# Substitutions in a minibinder against ribosomal protein uL10

The target was large ribosomal subunit protein uL10 from a Deltaproteobacteria bacterium.

Target sequence: MMTRKEKMEVIKGLNEKFKKAAGVIVLDFKGIKSQDLIDIRKKFIQSGIEYRVVKNTLAKIALKDTGIARISDLLVNNNGVAISYDDVVSMAKTVIATIKDKDKDKMTLKGGMIAGGDLLDAKGIKMLSELPGKDEMRATLLSLMTQVPRQLLYVMNAAQRDLLNVLNAQKQKMETTN

Starting binder sequence: SEEDEKELDMLITRLFVAIKQFRDYTEEEKENPGDEEIRRLRSETFRKIIRLTREIAELLKKMLQ

Backbone model:
Amino acid sequence: MMTRKEKMEVIKGLNEKFKKAAGVIVLDFKGIKSQDLIDIRKKFIQSGIEYRVVKNTLAKIALKDTGIARISDLLVNNNGVAISYDDVVSMAKTVIATIKDKDKDKMTLKGGMIAGGDLLDAKGIKMLSELPGKDEMRATLLSLMTQVPRQLLYVMNAAQRDLLNVLNAQKQKMETTN
Amino acid sequence: SEEDEKELDMLITRLFVAIKQFRDYTEEEKENPGDEEIRRLRSETFRKIIRLTREIAELLKKMLQ
Repeated sequence: MMTRKEKMEVIKGLNEKFKKAAGVIVLDFKGIKSQDLIDIRKKFIQSGIEYRVVKNTLAKIALKDTGIARISDLLVNNNGVAISYDDVVSMAKTVIATIKDKDKDKMTLKGGMIAGGDLLDAKGIKMLSELPGKDEMRATLLSLMTQVPRQLLYVMNAAQRDLLNVLNAQKQKMETTN
Repeated sequence: SEEDEKELDMLITRLFVAIKQFRDYTEEEKENPGDEEIRRLRSETFRKIIRLTREIAELLKKMLQ
């Protein structure tokens, strides 16, 4: 049984990690064999993902005032939390691949969150895993900046057109400055 | 700044997820006309796309200062 001081130290450590997190994914692995859990941790470490089994009461306290606080709603029963400090898409891909390698009944994806965003269910995490890498996403956004077809502007609403206008102006400034 | 670059990457990622969600809800709405929950979720996701687009524009404006 943990003392109050030990509980507060765990909460402080978790809070610091949760504040730095770019995103988290919550997993239910009830019934997974110890060897499989070790293999999962190894895969996550190799991909730069921190994986922790958390006590729900302590984790819910540690989540307060963080950009991922809403994952408290997913912390029911036994939970593992995968934490990424940089590339959330890569984390999502690794988690999905790991689930496919394991028996469906033993490991389930509860959901997750990108810091500052909304809570994502399992389908949302799958969508996240299907995104290209961040360099390709930046290239796609920049391609929209260089391709401002008149037909696209007529289809987009006013706010999307405002973004394209700002991005085109910023692209022109960058080309003349650089 | 490195912090601005990381924030930009996170905003872009959130935007692309929201776009995928919007497309998915749009297809579900076609398959289930009159489903008020799908219509609500689609509209909410569209507002997220607008908000994220504005946040990205403001950040890019600051980074080009």

All structures and binding outcomes here were computed predictions, and none was measured experimentally.

## 1. Binder positions 16 and 46

With tryptophan in place of both Phe16 and Phe46, predicted affinity decreased. Phe16 had rested against target Leu131, Met137 and Thr140, while Phe46 only grazed target Gln160. The larger rings may have been hard to accommodate, but the mutant could not be placed reliably on the target. The starting sequence remained the working design.

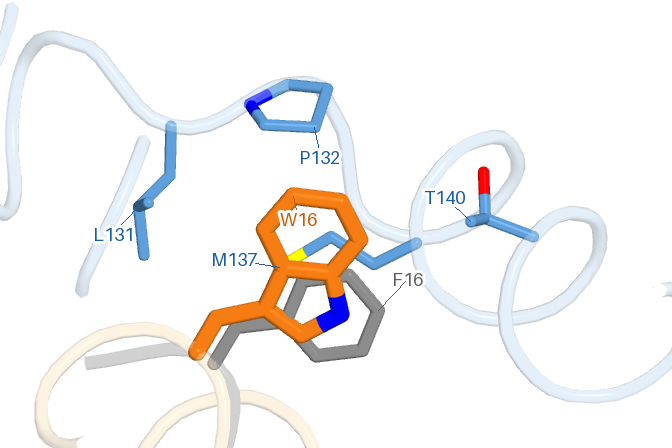
Tryptophan in place of binder Phe16 near target Leu131, Met137 and Thr140, with the old side chain gray, the new one orange and target residues blue. These views use one predicted model apiece and draw its polar contacts as dashes; the description keeps to bonds found in a majority of the models.

## 2. Binder positions 15 and 53

Tyrosine in place of Leu15, together with arginine in place of Thr53, was predicted to stabilize the complex. Leu15 had no consistent partner, whereas tyrosine reached target Leu141, plausibly covering more nonpolar surface. Position 53 stayed peripheral, exchanging a faint contact with target Leu163 for faint ones with Val155 and Met156. The binder also shifted, and its Arg14 stopped packing against target Gly116. Both substitutions entered the working design.

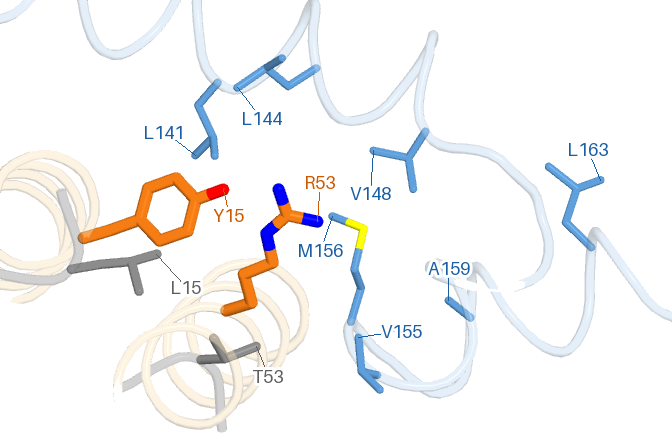
Tyrosine in place of binder Leu15 and arginine in place of Thr53, with target Leu141, Val155, Met156 and Leu163.

## 3. Binder positions 16 and 50

The mutant with threonine in place of Phe16 and methionine in place of Ile50 was less likely to bind, by the model. Phe16 had spanned target Leu131, Met137, Thr140, Leu141 and Leu144; the small, polar threonine kept only Leu131. Binder Lys20 also lost its salt bridge to target Glu130. Methionine added target Leu152 to the existing Val155 contact, and binder Ile12 and Tyr15 gained packing, but this apparently could not offset the missing ring. The working design was unchanged.

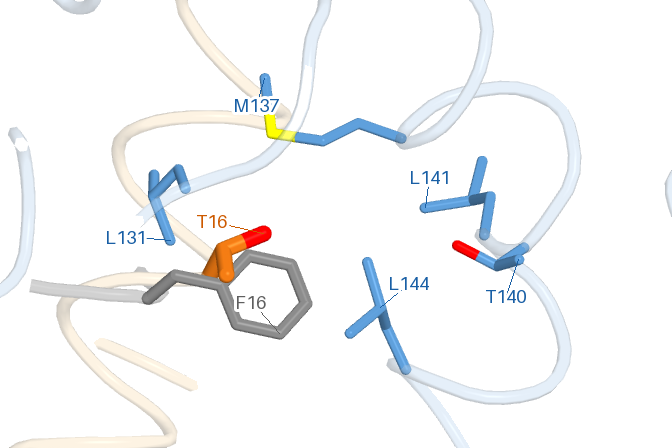
Threonine in place of binder Phe16, with target Leu131, Met137, Thr140, Leu141 and Leu144.

## 4. Binder positions 8 and 13

Asparagine in place of Leu8 and phenylalanine in place of Thr13 made the modelled interface deteriorate sharply, and neither was kept. Leu8 had only brushed target Arg138. Thr13 had sat loosely among target Val88, Val89, Ile114, Leu128, Leu131 and Met137, a hydrophobic hollow perhaps too tight for a ring. Asparagine also favors helices less than leucine does. With no dependable model of the complex, both explanations remained tentative.

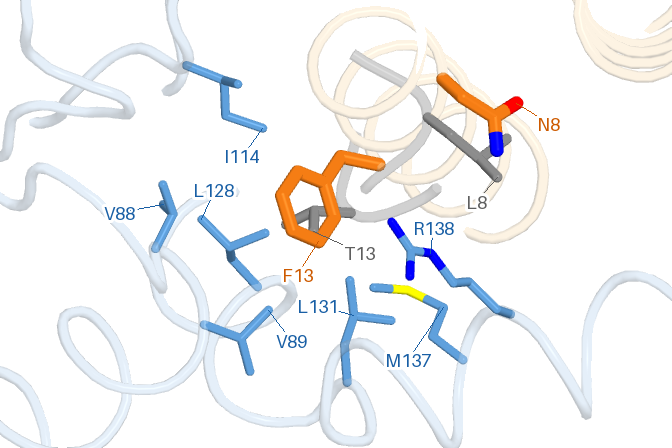
Asparagine in place of binder Leu8 and phenylalanine in place of Thr13, with target Val88, Val89, Ile114, Met137 and Arg138.

## 5. Binder positions 10 and 14

Predicted affinity increased with leucine in place of Met10 and glutamine in place of Arg14. Leucine kept methionine's contact with target Ala22 and added Ile114. Glutamine packed against target Ile114 and Gly117 as arginine had, but hydrogen-bonded to the backbone of Ala115 instead of Gly116. Binder Thr13 also settled against Ile114, suggesting a snugger fit around that hydrophobic target residue. The pair was carried into the working design.

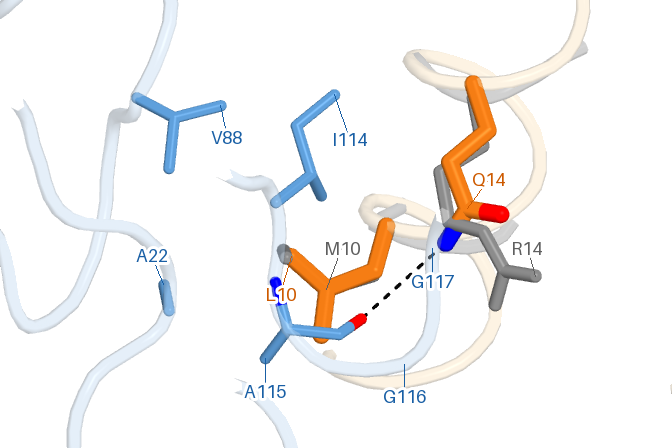
Leucine in place of binder Met10 and glutamine in place of Arg14, with target Ala22, Ile114, Ala115, Gly116 and Gly117.

## 6. Binder positions 12 and 13

Leucine in place of Ile12, with alanine in place of Thr13, left predicted affinity essentially unchanged. Leucine retained target Met137 and Leu141 and added Arg138, while alanine gave up firm packing on target Ile114 and only skimmed the hollow. As the binder shifted, its Val17 gained target Leu131 and its Leu60 gained Leu141, but Phe16 lost Leu141 and Lys20 stopped packing on target Glu130. Gains and losses seemingly cancelled, and the working design stood.

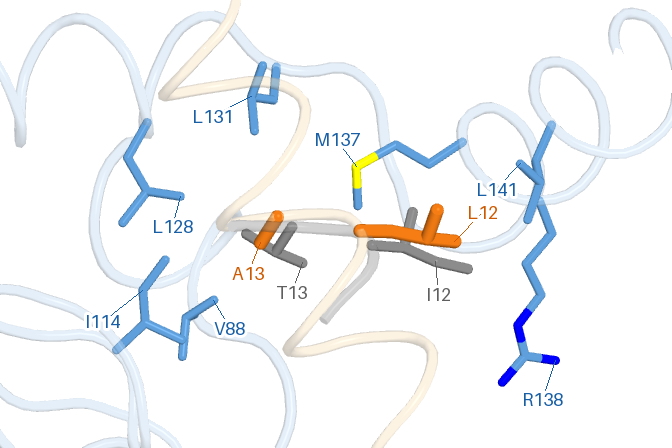
Leucine in place of binder Ile12 and alanine in place of Thr13, with target Ile114, Met137, Arg138 and Leu141.

## 7. Binder positions 12 and 20

Leucine in place of both Ile12 and Lys20 was predicted to destabilize the complex severely, and the mutant was dropped. Lysine had laid its aliphatic stem along target Met127 and Leu131 and paired its charge with Glu130; Leu20 kept only Met127. Leu12 traded target Met137 for Arg138, and binder Phe16 lost target Leu141. Since Leu12 had been tolerated in the previous mutant, the missing lysine was the likelier cause.

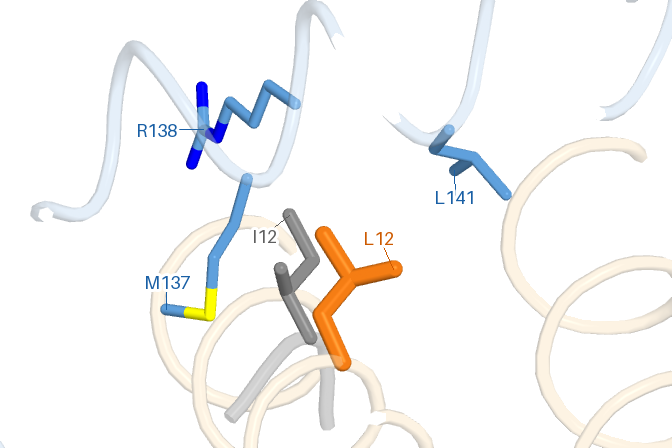
Leucine in place of binder Ile12, with target Met137, Arg138 and Leu141.

## 8. Binder positions 13 and 51

With phenylalanine in place of Thr13 and glutamate in place of Arg51, the binder was much less likely to bind, by the model. The ring contacted target Val88, Val89 and Met137 instead of Ile114, and the binder moved, again suggesting crowding in the hollow. Arg51 had lain just within reach of target Asp118, which could repel a glutamate, and Glu51 found no lasting partner. Neither substitution was retained.

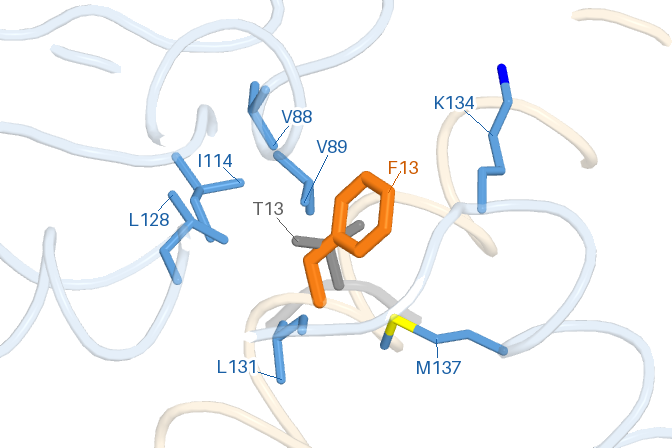
Phenylalanine in place of binder Thr13, with target Val88, Val89, Ile114 and Met137.

## 9. Binder positions 10 and 61

Predicted affinity decreased steeply with aspartate in place of Leu10 and isoleucine in place of Lys61. Aspartate lost target Ala22 and put a charge against Ile114, where shedding water would probably be costly. On the binder's second helix, isoleucine packed on target Leu163 but forfeited lysine's salt bridge to Asp162. Either change could have contributed, and the working design stayed as it was.

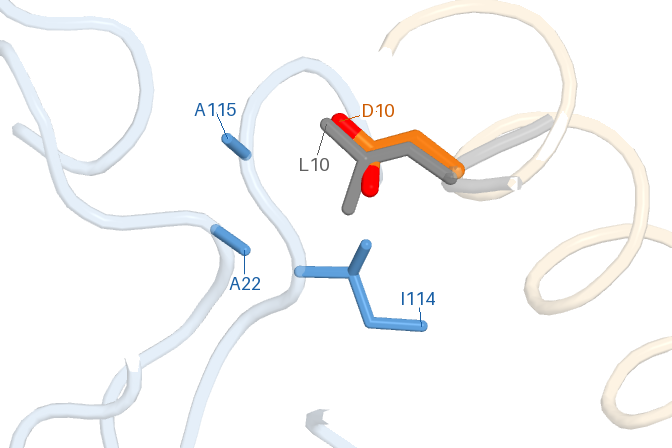
Aspartate in place of binder Leu10, with target Ala22, Ile114 and Ala115.

## 10. Binder positions 14 and 16

The modelled interface deteriorated with arginine in place of Gln14 and leucine in place of Phe16. Arginine resumed its hydrogen bond to the target Gly116 backbone, while binder Leu10 lost target Ile114. Leu16 held target Leu131 and Met137 but fell short of Thr140 and Leu141, suggesting that hydrophobicity alone could not replace the ring's breadth. The mutant was set aside.

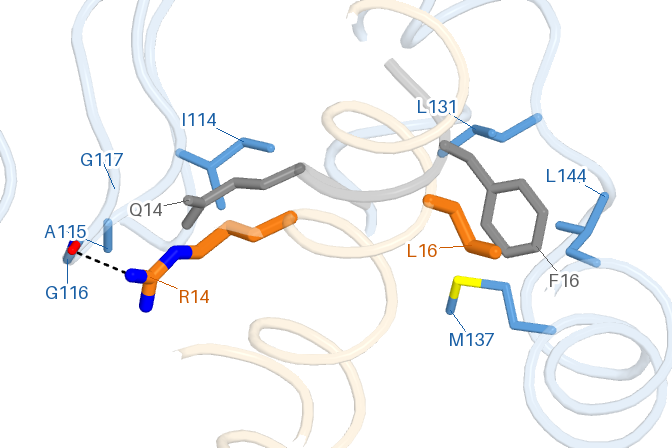
Arginine in place of binder Gln14 and leucine in place of Phe16, with target Ile114, Gly116, Leu131 and Met137.

## 11. Binder positions 8 and 16

Isoleucine in place of Leu8, combined with tryptophan in place of Phe16, was predicted to destabilize the complex greatly. Position 8 barely met target Arg138 before or after. Tryptophan kept target Leu131 and Met137 and reached Leu144, but lost Thr140 and Leu141. The larger ring therefore seemed a poorer match for this patch, and the working design kept both of its residues.

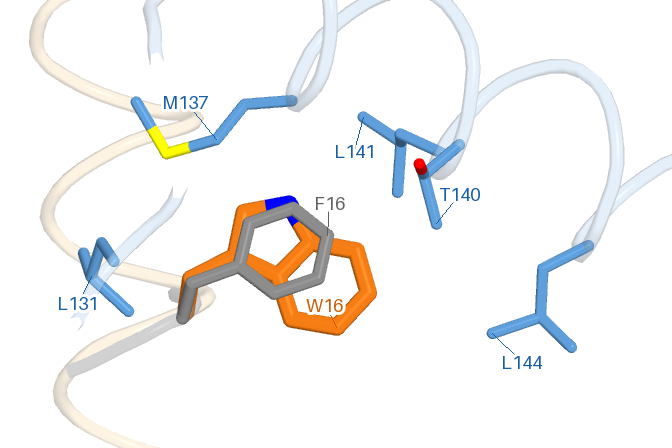
Tryptophan in place of binder Phe16, with target Leu131, Met137, Thr140, Leu141 and Leu144.

## 12. Binder positions 10 and 17

Tyrosine in place of Leu10 and threonine in place of Val17 gave a mutant far less likely to bind, by the model, and it was discarded. No trustworthy bound arrangement emerged. Tyrosine may have been too bulky for leucine's seat against target Ala22 and Ile114, and threonine would have brought a hydroxyl to the nonpolar spot where valine met target Leu128.

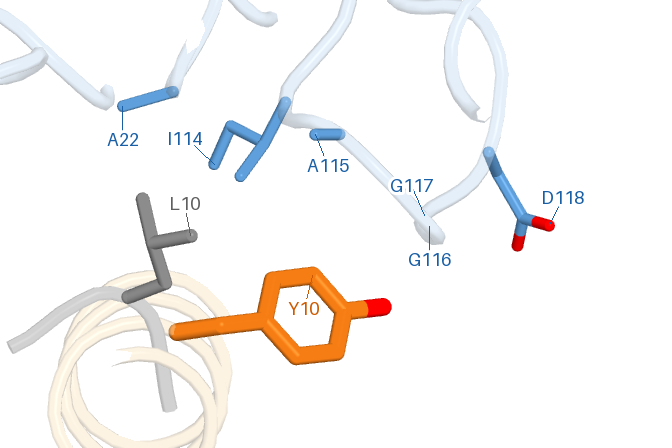
Tyrosine in place of binder Leu10, with target Ala22, Ile114 and Ala115.

## 13. Binder positions 17 and 61

With isoleucine in place of Val17 and serine in place of Lys61, predicted affinity decreased. Isoleucine kept target Leu128 and added Leu120, though binder Lys20 stopped packing on target Glu130. Serine only grazed target Val166 and, like isoleucine earlier at position 61, could not form the salt bridge to Asp162. That loss may have outweighed the extra packing. The working design did not change.

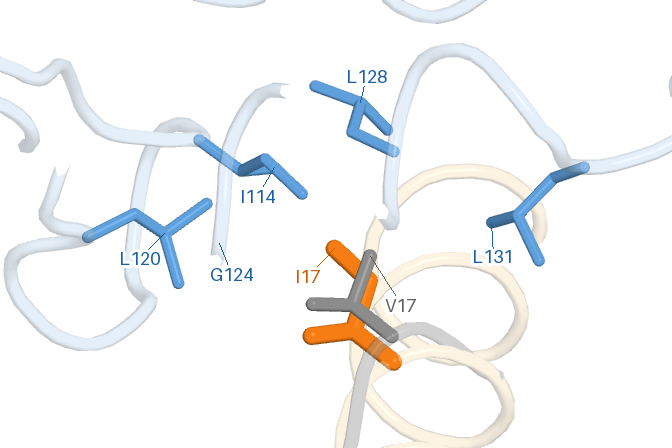
Isoleucine in place of binder Val17, with target Leu120 and Leu128.

## 14. Binder positions 14 and 21

Histidine in place of Gln14 and valine in place of Gln21 caused the modelled interface to deteriorate markedly. Histidine preserved the hydrogen bond to the target Ala115 backbone but lost Gly117, and the short valine hardly reached target Met127, where glutamine had packed. The binder shifted, pulling its Leu10 off target Ala22 and Ile114 and its Thr13 off Ile114. This wider loosening probably mattered, and neither substitution went forward.

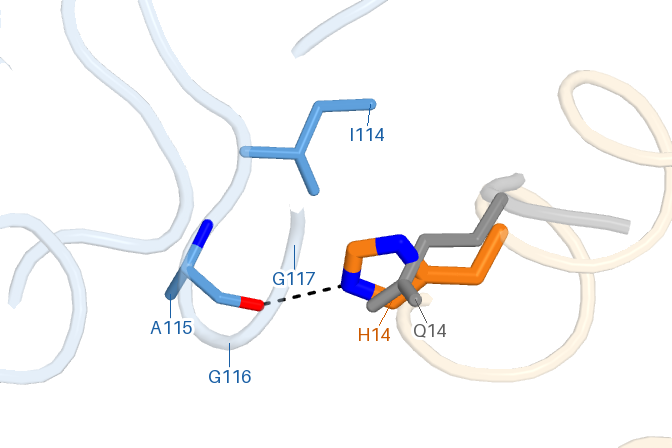
Histidine in place of binder Gln14, with target Ile114, Ala115 and Gly117.

## 15. Binder positions 14 and 57

The mutant with arginine in place of Gln14 and glutamine in place of Ala57 was about as likely to bind as the working design, by the model, and did not replace it. Arginine again moved the backbone hydrogen bond from target Ala115 to Gly116. In a shifted pose, Gln57 packed on target Met145, whereas alanine had met Leu163. Arginine's apparent tolerance here pointed toward Leu16 as the main liability in mutant 10.

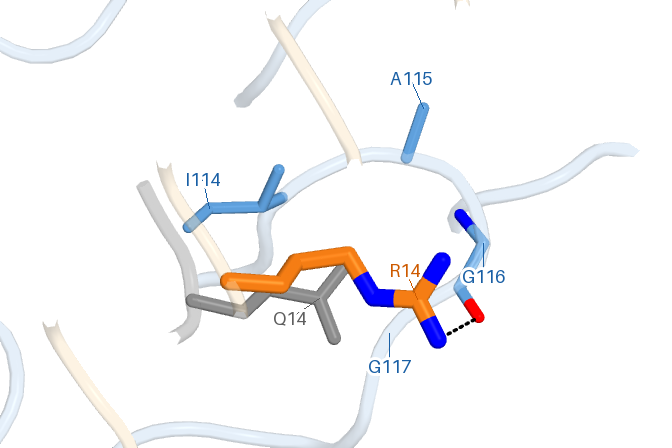
Arginine in place of binder Gln14, with target Ile114, Ala115, Gly116 and Gly117.

## 16. Binder positions 13 and 64

Proline in place of Thr13, along with lysine in place of Leu64, was predicted to stabilize the complex. Proline packed on target Val88 and Val89 instead of Ile114. Although proline usually disrupts helices, its compact nonpolar ring may have suited the hollow. Lys64 gave up leucine's contact with target Val166 and found no steady replacement. The binder shifted, its Leu10 gaining target Ala115 and its Lys20 losing packing on Glu130. Both substitutions joined the working design, their separate effects unresolved.

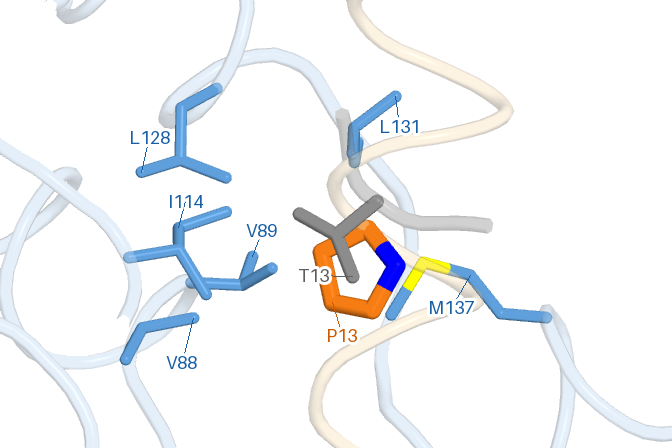
Proline in place of binder Thr13, with target Val88, Val89 and Ile114.

## 17. Binder positions 13 and 16

Predicted affinity decreased greatly with valine in place of Pro13 and leucine in place of Phe16. Valine kept target Val88 and Val89 and added Ile114 and Met137, but leucine lost target Thr140, Leu141 and Leu144. Binder Phe46 gained target Val155, while binder Asp9 lost its salt bridge to target Lys134 and Leu10 lost Ala115. Removing the aromatic ring again seemed costly, although valine's share was unknown. The working design was retained.

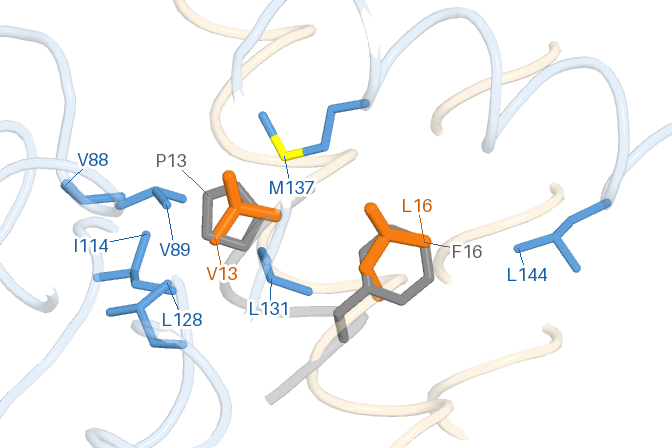
Valine in place of binder Pro13 and leucine in place of Phe16, with target Val88, Val89, Leu131, Met137 and Leu144.

## The final design and what the predictions favored

Mutant 16 was the best design overall, with a confidently modelled interface and predicted affinity far above that of the start. It carried Leu10, Pro13, Gln14, Tyr15, Arg53 and Lys64.

Final binder sequence: SEEDEKELDLLIPQYFVAIKQFRDYTEEEKENPGDEEIRRLRSETFRKIIRLRREIAELLKKMKQ

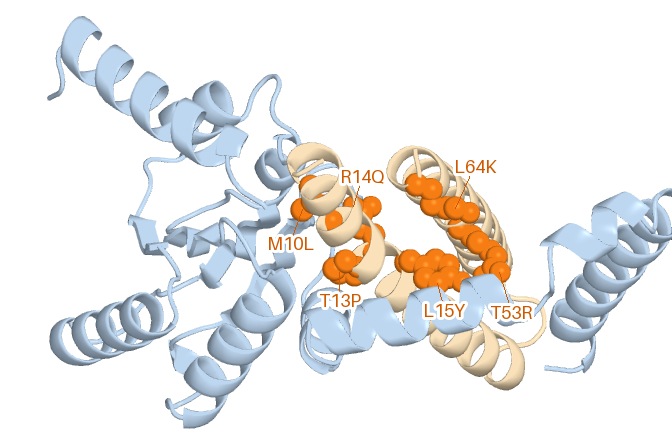
The final complex, with the target pale blue, the binder pale orange and side chains that differ from the start as orange spheres.

Substitutions came in pairs, so preferences at single positions were inferences. The predictions favored a hydrophobic core on the binder's first helix, centered on Phe16 against target Leu131, Met137, Thr140, Leu141 and Leu144. Around it, they favored leucine at 10 against target Ala22, Ile114 and Ala115, a compact residue such as proline at 13 by Val88 and Val89, and valine at 17 against Met127 and Leu128. Binder Ile12 and Tyr15 covered target Leu141, and position 14, beside Ile114, accepted glutamine or arginine.

Complementary charges bordered this core: binder Glu5 and Asp9 paired with target Arg138, Asp9 with Lys134, Lys20 with Glu130, Asp24 and Glu28 with Lys123, and Lys48 with Asp118. From the second helix, Arg53 hydrogen-bonded to the target Leu144 backbone, while Ile56 and Leu60 packed on target Leu141 and Leu142.

The predictions favored keeping Phe16 over any smaller or larger residue tried, and avoiding aromatic bulk at 10 and 13, a negative charge at 10, and the loss of Lys20. They also leaned toward keeping Gln21 against target Met127 and keeping Lys61, although its salt bridge was absent from the final model.